# Tuning an antibody Fv against a Roseivirga Rieske domain

The target was a Rieske domain-containing protein from Roseivirga, or possibly one domain of it.

Target sequence: MGSAYRRVKIFNSQSAMEQVFVEKAIRVLRVGEQKVCLAKTKGEFFAFEALCPHQKQPLSEGSLNAFEEIICPLHFYRFNLKTGQEANRLCQDLKTFPLEIEADGVYVRVY

Starting antibody Fv: VH: QVQLVQSGAEVKKPGSSVKVSCKASGGTFDDVLLSWVRQAPGQGLEYLGYILPEDGATRYNQKFKGRVTITADKSTSTAYMELSSLRSEDTAVYYCARGLSSYYYFDNKSYWGQGTMVTVSS VL: DVVMTQSPLSLPVTLGQPASISCRSSQSREVPYIEPYVYWFQQRPGQSPRRLIYKNYKRDSGVPDRFSGSGSGTDFTLKISRVEAEDVGVYYCMQDLQPPYTFGQGTKLEIK

Co-folded model of the target and the binder:
């Protein structure tokens, strides 16, 4: 399963992406049939699946903390944005998607 | 209950500056974007910019870049908007607000100050 | 800038009847994949604005359930199922897809 993905250009430049995000923003992108959350915290961008692994709560309604974690608003599970791991290992990992910033645009790899 | 209380009305001459304050009480201040919006008499709403008091990060509507400065003092839970090189077209009620959009992780509620009338006339 | 166009600009309504306000956004070439979010604000006569609806359809706390929002893409609607006297005021839509945030021109709701 290690390479079944789509690489999708989501912005024409890093500057275009920066222009539409405030710090701590979570936005939903529609990538084909799939919804992807894109979040900005501490000046960095992270892409992840839009629904919480526990009970499918929309993570766009969640929050970001100072430890680069997305907090699900239903049961307050905390997922590391770099690794997807839940802080106390109490549910399955959040699926994260690589962002690739290149000279011709910003791409996300979705599975 | 969060309240945003703004400074009083001001009358200014063209070419001068105005600084409007917005004091927050009854809740957190540092980690919530605070925005400024104005409304000319009989007109609609116009966005000026925001500040995140936690780190002082700002973003301005380019229409006002170079004339608007937004600051915050965390020790007093107060934000300020300064508009320089005033023109008669800047006559408006100036509002501070938090929760215009719903990007924030802990406080998805919306609050507006009472507004500050700034009149620019010779 | 994203332009938000409201219709109608003046909306006389009989008490107890429904009201509908449309808001259309101009397209953004820079962010074609981001789901657009629209916010609705009410400004009663002599008062500061207040937010009614966020993220297209979600009601803020304390907003009566006769208010509803809908729409996607570039077309958005605020509906009031049964207009009450306290609903008199000006209604604005706002987009947060692309800075600067921009508002529609406003729709003045009046009881006829």
């Amino acid at each position: 399963m290690g390479s079944a993905y789509r690489r999708v250009k989501i912005f024409n430049s890093q500057s275009a992406m920066e222009q539409v995000f405030v710090e701590k923003a979570i936005r939903v992108l529609r990538v084909g049939e799939q919804k992807v959350c894109l979040a900005k915290t501490k000046g960095e961008f992270f892409a992840f699946e839009a629904l919480c692994p526990h009970q499918k709560q929309p993570l766009s309604e969640g929050s970001l903390n100072a430890f680069e974690e997305i907090i699900c608003p239903l049961h307050f599970y905390r997922f590391n944005l770099k690794t997807g791991q839940e802080a106390n290992r109490l549910c399955q990992d959040l699926k994260t998607f690589p962002l690739e910033i290149e000279a011709d645009g910003v791409y996300v790899r979705v599975y | 209950q969060v309240q945003l209380v703004q400074s009083g009305a001001e009358v200014k001459k063209p070419g001068s500056s105005v600084k409007v304050s917005c004091k927050a009480s009854g809740g957190t201040f540092d980690d919530v974007l605070l925005s400024w919006v104005r409304q000319a008499p009989g007109q609609g709403l116009e966005y000026l910019g925001y500040i995140l008091p936690e780190d002082g990060a700002t973003r301005y509507n380019q229409k006002f870049k170079g004339r608007v400065t937004i600051t915050a003092d965390k020790s007093t839970s107060t934000a300020y908007m300064e508009l320089s090189s005033l023109r008669s077209e800047d006559t408006a009620v100036y509002y501070c607000a938090r929760g215009l959009s719903s990007y924030y992780y802990f406080d998805n509620k919306s609050y507006w100050g009472q507004g500050t009338m700034v009149t620019v006339s010779s | 800038d994203v332009v938000m166009t409201q219709s109608p600009l003046s909306l006389p309504v009989t008490l107890g009847q429904p009201a509908s306000i449309s808001c259309r956004s101009s397209q953004s070439r820079e962010v074609p994949y981001i789901e657009p979010y629209v916010y609705w604000f009410q400004q009663r006569p002599g008062q500061s604005p207040r937010r009614l609806i966020y993220k297209n359809y979600k009601r803020d706390s304390g907003v009566p359930d006769r208010f509803s929002g809908s729409g996607s893409g570039t077309d958005f609607t605020l509906k009031i199922s049964r207009v009450e006297a306290e609903d008199v005021g000006v209604y604005y839509c706002m987009q947060d897809l692309q800075p600067p945030y921009t508002f529609g021109q406003g729709t003045k709701l009046e009881i006829k």

The site centred on the target's strand from Lys24 to Val31, with nearby residues including Phe11, Val20, Val22 and Glu61. In the starting model, light-chain CDR-L1 formed backbone hydrogen bonds with that strand, while heavy-chain CDR-H2 and CDR-H3 gathered around the loop leading into it. Residues are numbered sequentially along each chain, not by an antibody scheme.

All structures and binding changes here are computational predictions, not experimental observations. Each mutant was compared with the parent, meaning the best design up to that point.

## Light-chain Y33H

Light-chain Y33H, in CDR-L1, left predicted binding about the same. Tyr33 had rested against target Val8 and Ile10. Histidine kept the Ile10 contact and the backbone pairing with target Arg30, lost Val8, and added hydrogen bonds to the backbone of target Lys9 and Arg30. The gains and losses may have cancelled, and the parent stayed unchanged.

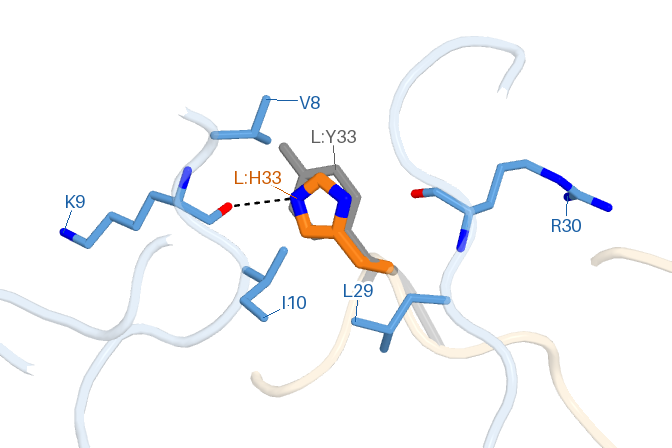
Light-chain Y33H near target Val8, Lys9, Ile10 and Arg30, with the old side chain in gray, the new one in orange and target residues in blue. Here and below, any dashes link polar atoms that lie close in one sampled model; the text follows the consensus of the predictions, so the two can differ.

## Heavy-chain L52W

With heavy-chain L52W, in CDR-H2, the modelled interaction got weaker. Leu52 had lain against target Glu23, whereas the tryptophan could not be placed reliably. Its large ring may have been a poor fit beside this target loop. Leucine was retained.

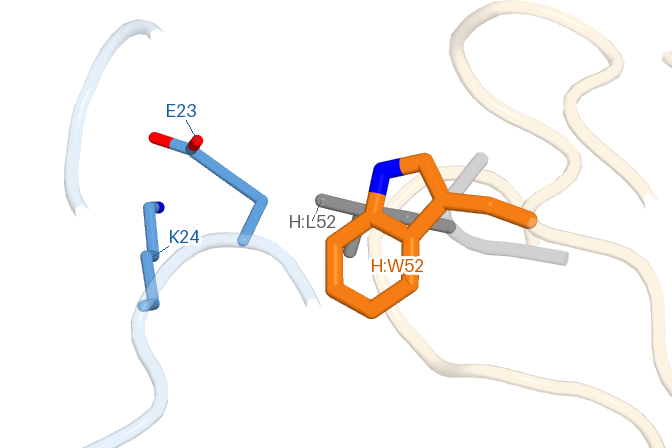
Heavy-chain L52W beside target Glu23 and Lys24.

## Heavy-chain Y105E

The CDR-H3 mutant heavy-chain Y105E underperformed in silico and was set aside. Tyr105 had covered target Gly62, but the glutamate's position was uncertain. Glycine leaves its backbone accessible to a flat ring, and a flexible, charged side chain was probably a poor replacement.

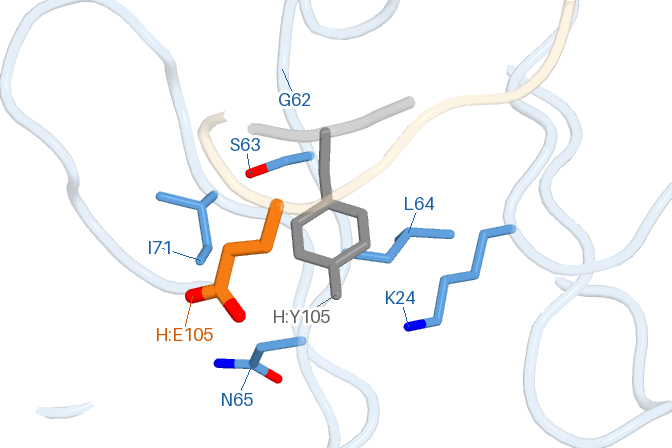
Heavy-chain Y105E with target Gly62, Ser63 and nearby residues.

## Light-chain E35V

Predicted binding was much stronger with light-chain E35V. This CDR-L1 glutamate had touched target Val28 and formed a salt bridge with target Lys35. Valine gave up the salt bridge, preserved the backbone hydrogen bond to Val28, and nestled against target Val28, Leu29 and Arg30. Its compact, beta-branched side chain favors an extended backbone, which may have suited pairing with the target strand.

The gain came even though heavy-chain Leu52 lost contact with target Glu23, and heavy-chain Tyr103 lost its contact with target Val22 and its hydrogen bond to target Arg27. This mutant became the parent.

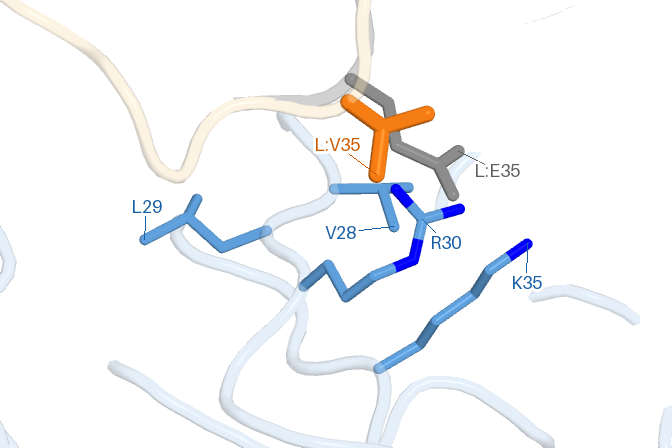
Light-chain E35V alongside target Val28, Leu29, Arg30 and Lys35.

## Light-chain Y37F

Light-chain Y37F, which removed a single hydroxyl from CDR-L1, made the modelled interaction far weaker. Both rings only grazed target Val28, so direct contacts did not explain the drop. Elsewhere, heavy-chain Tyr104 lost contact with target Val22, and heavy-chain Tyr105 with target Glu61, hinting at an indirect effect on CDR-H3. The tyrosine stayed.

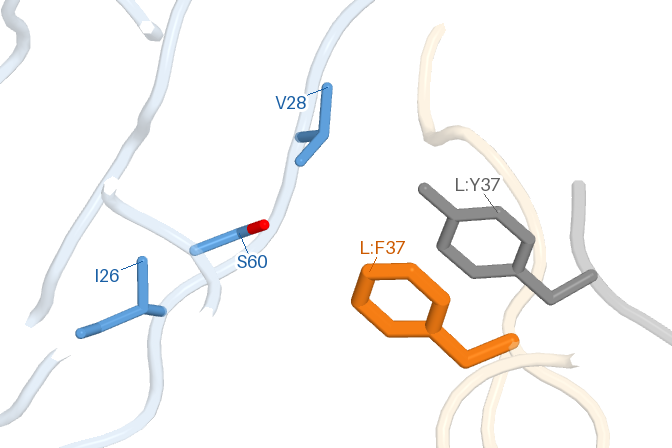
Light-chain Y37F near target Ile26, Val28 and Ser60.

## Light-chain I34F

The light-chain I34F mutant underperformed badly in silico. In CDR-L1, Ile34 had sat among target Phe11, Val20, Arg27 and Leu29, and phenylalanine reached all of these plus Phe21. Hydrogen bonds also appeared from heavy-chain Tyr103 to target Arg27 and from light-chain Lys55 to target Ser60, although heavy-chain Tyr105 lost target Glu61.

These contacts did not account for so large a decline. Fitting the ring may have strained the interface, and isoleucine was kept.

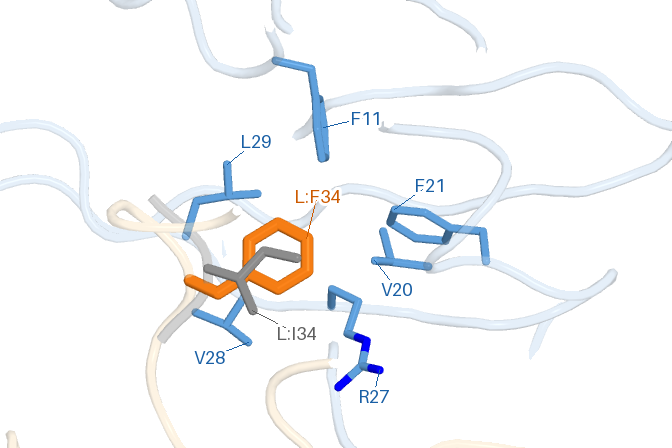
Light-chain I34F among target Phe11, Val20, Phe21, Arg27 and Leu29.

## Light-chain E30M

Light-chain E30M made no appreciable difference to predicted binding. The CDR-L1 glutamate had only brushed target Phe11 and Ala16, while methionine settled against Ala16. That contact was perhaps too peripheral to matter, and the substitution was not carried forward.

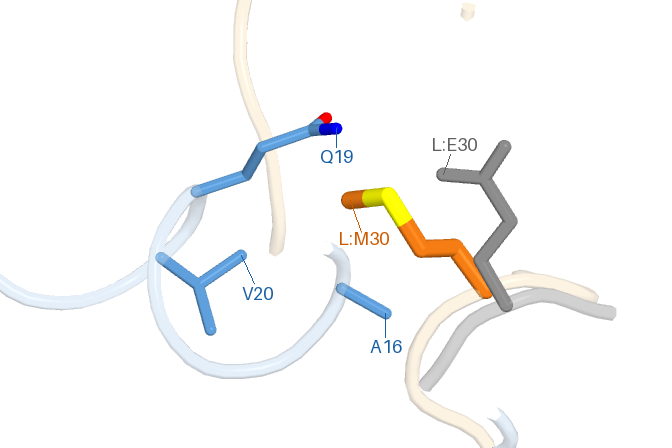
Light-chain E30M beside target Ala16, Gln19 and Val20.

## Light-chain Y33W

With light-chain Y33W, predicted binding was much weaker. Tyrosine had combined contacts to target Val8 and Ile10 with backbone pairing to target Arg30. The model gave no dependable placement for tryptophan, whose bulk may have disturbed that arrangement. The parent was kept.

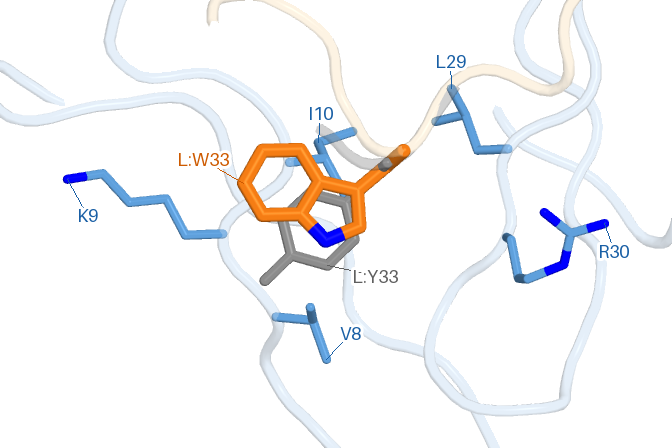
Light-chain Y33W near target Val8, Ile10 and Arg30.

## Light-chain V35W

The modelled interaction got far weaker with light-chain V35W. Valine had fitted against target Val28, Leu29 and Arg30, but where the tryptophan would sit was unclear. With the two backbones hydrogen-bonded here, there may have been little room for an indole ring. Valine remained.

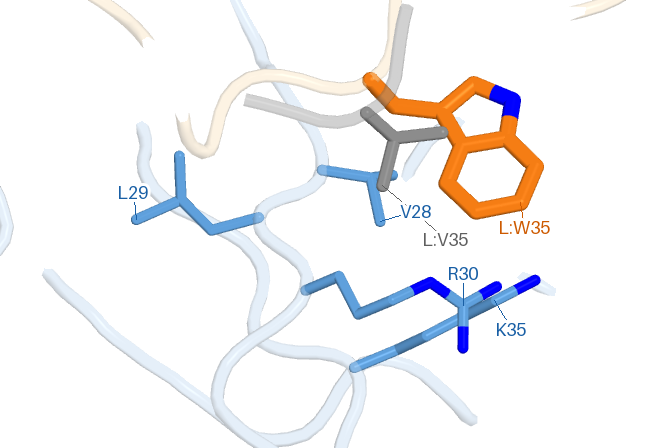
Light-chain V35W with target Val28, Leu29, Arg30 and Lys35.

## Light-chain Y33H on the E35V background

Light-chain Y33H, now made in a parent carrying E35V, outperformed that parent in silico. Histidine again traded the contact with target Val8 for hydrogen bonds to the backbone of target Lys9 and Arg30, while retaining the Ile10 contact and the backbone pairing. This time it also touched target Leu29.

Light-chain Val35 may have seated the loop so that a smaller residue fitted better at position 33. A substitution that had been neutral in one background thus helped in another, and it joined the parent.

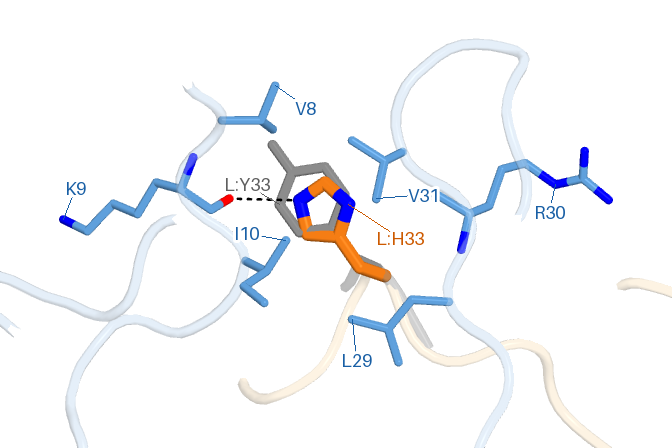
Light-chain Y33H beside target Lys9, Ile10, Leu29 and Arg30.

## Light-chain V35N

Light-chain V35N sharply weakened predicted binding and was dropped. In this parent, valine paired with the backbone of target Val28 and contacted Val28 and Leu29, whereas asparagine could not be positioned with confidence. Asparagine is similar in size but polar and less inclined to form strands, suggesting that compactness alone was not enough.

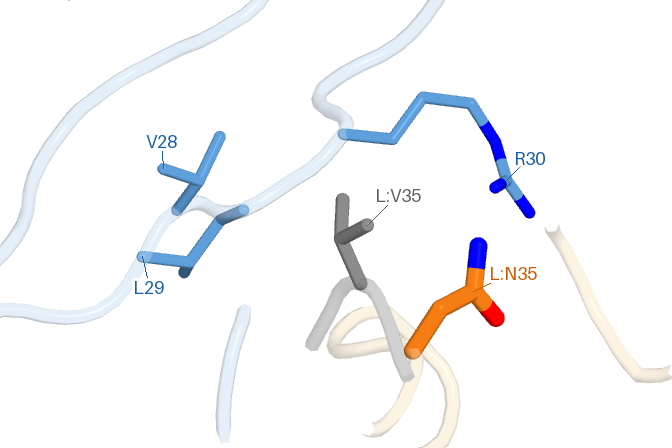
Light-chain V35N next to target Val28, Leu29 and Arg30.

## Heavy-chain Y104K

Heavy-chain Y104K, in CDR-H3, made the modelled interaction stronger. Tyrosine had leaned on target Lys24, and the new lysine instead donated a hydrogen bond to the backbone of target Glu23. Its long, flexible side chain may have been better able to reach that loop's carbonyl oxygen. Light-chain Pro99 lost a contact with target Gln19, but the mutant became the parent.

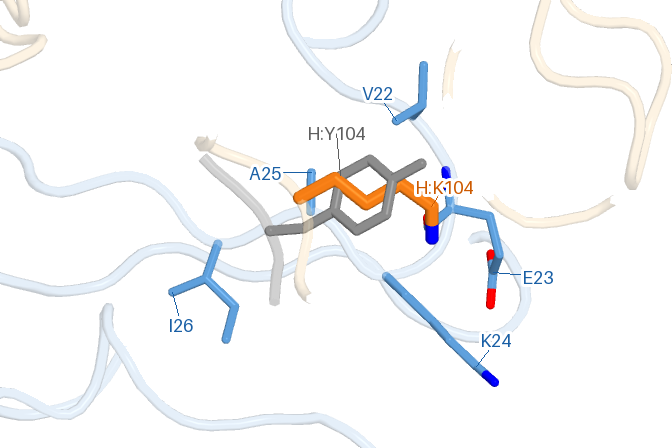
Heavy-chain Y104K along the target segment from Val22 to Ile26.

## Heavy-chain Y103L/light-chain V31Y

The double mutant heavy-chain Y103L/light-chain V31Y outperformed the parent in silico. In CDR-H3, leucine retained the tyrosine's backbone hydrogen bond with target Ile26 and its contact with target Arg27, but let go of target Ala25, which heavy-chain Lys104 picked up.

In CDR-L1, the new tyrosine kept valine's contacts with target Phe11 and Val20 and extended to target Ala16, touching it and hydrogen-bonding to its backbone. Light-chain His33 meanwhile lost target Leu29. Both substitutions were carried forward, but neither was tested alone, so the credit could not be divided.

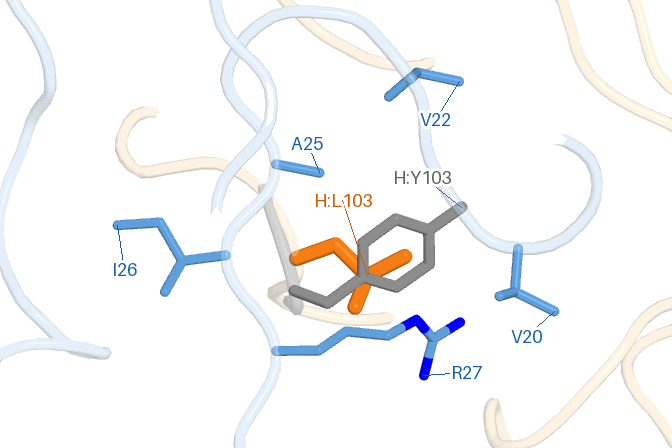
Heavy-chain Y103L near target Ala25, Ile26 and Arg27.

## Light-chain H33V

Predicted binding was essentially unchanged by light-chain H33V. Valine lost histidine's side-chain hydrogen bonds to target Lys9 and Arg30, but kept the backbone pairing and the contact with target Ile10. It also gained target Leu29, which light-chain Ile34 lost. The tie suggested that modest size and backbone pairing mattered more here than those extra hydrogen bonds. Histidine stayed.

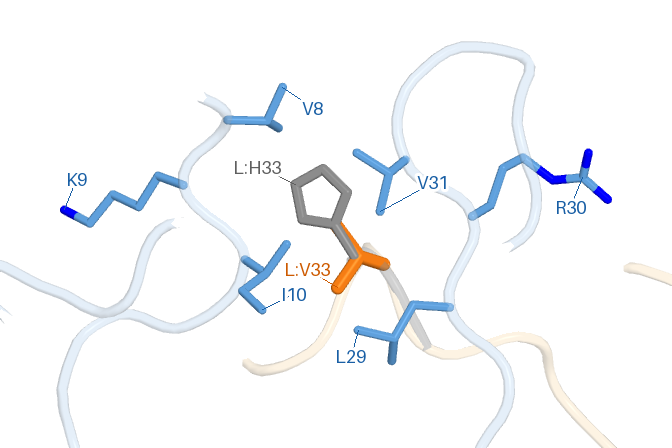
Light-chain H33V with target Lys9, Ile10, Leu29 and Arg30.

## The resulting design

The best design combined heavy-chain Y103L/Y104K with light-chain V31Y/Y33H/E35V. Its predicted binding was far stronger than that of the starting Fv, and its interface was modelled with confidence.

Final sequence: VH: QVQLVQSGAEVKKPGSSVKVSCKASGGTFDDVLLSWVRQAPGQGLEYLGYILPEDGATRYNQKFKGRVTITADKSTSTAYMELSSLRSEDTAVYYCARGLSSLKYFDNKSYWGQGTMVTVSS VL: DVVMTQSPLSLPVTLGQPASISCRSSQSREYPHIVPYVYWFQQRPGQSPRRLIYKNYKRDSGVPDRFSGSGSGTDFTLKISRVEAEDVGVYYCMQDLQPPYTFGQGTKLEIK

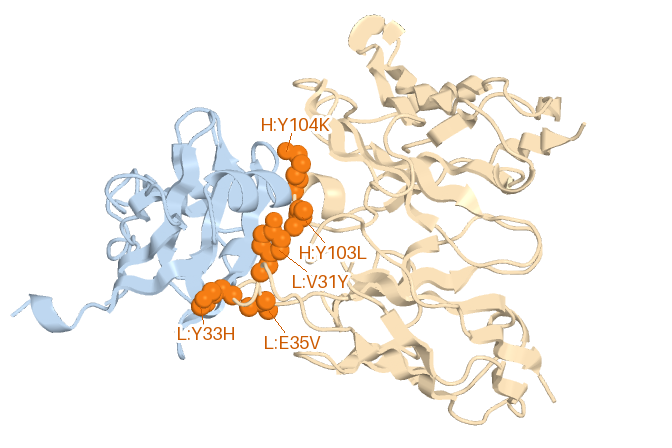
The whole final complex, with the target in pale blue, the binder in pale orange and side chains that differ from the start as orange spheres.

## What this target wants from a binder

The predictions favored backbone pairing along the target's strand: heavy-chain position 103 with target Ile26, light-chain 35 with target Val28, and light-chain 33 with target Arg30. In CDR-L1, they preferred compact, nonpolar valine at 35, isoleucine over phenylalanine at 34, and a modestly sized histidine or valine at 33.

Around that core, the models favored heavy-chain Lys104 reaching the backbone of target Glu23, and heavy-chain Leu103 together with light-chain Tyr31. They also supported keeping heavy-chain Leu52 against target Glu23, heavy-chain Tyr105 over target Gly62, and the hydroxyl of light-chain Tyr37. Heavy-chain Arg59 and light-chain Lys55, Lys58 and Asp96 supplied polar contacts but were never varied.

The predictions argued against tryptophan at heavy-chain 52 or light-chain 33 and 35, against glutamate at heavy-chain 105, and against glutamate or asparagine at light-chain 35. Along the strand, they favored a compact fit over extra bulk, even at the cost of a salt bridge.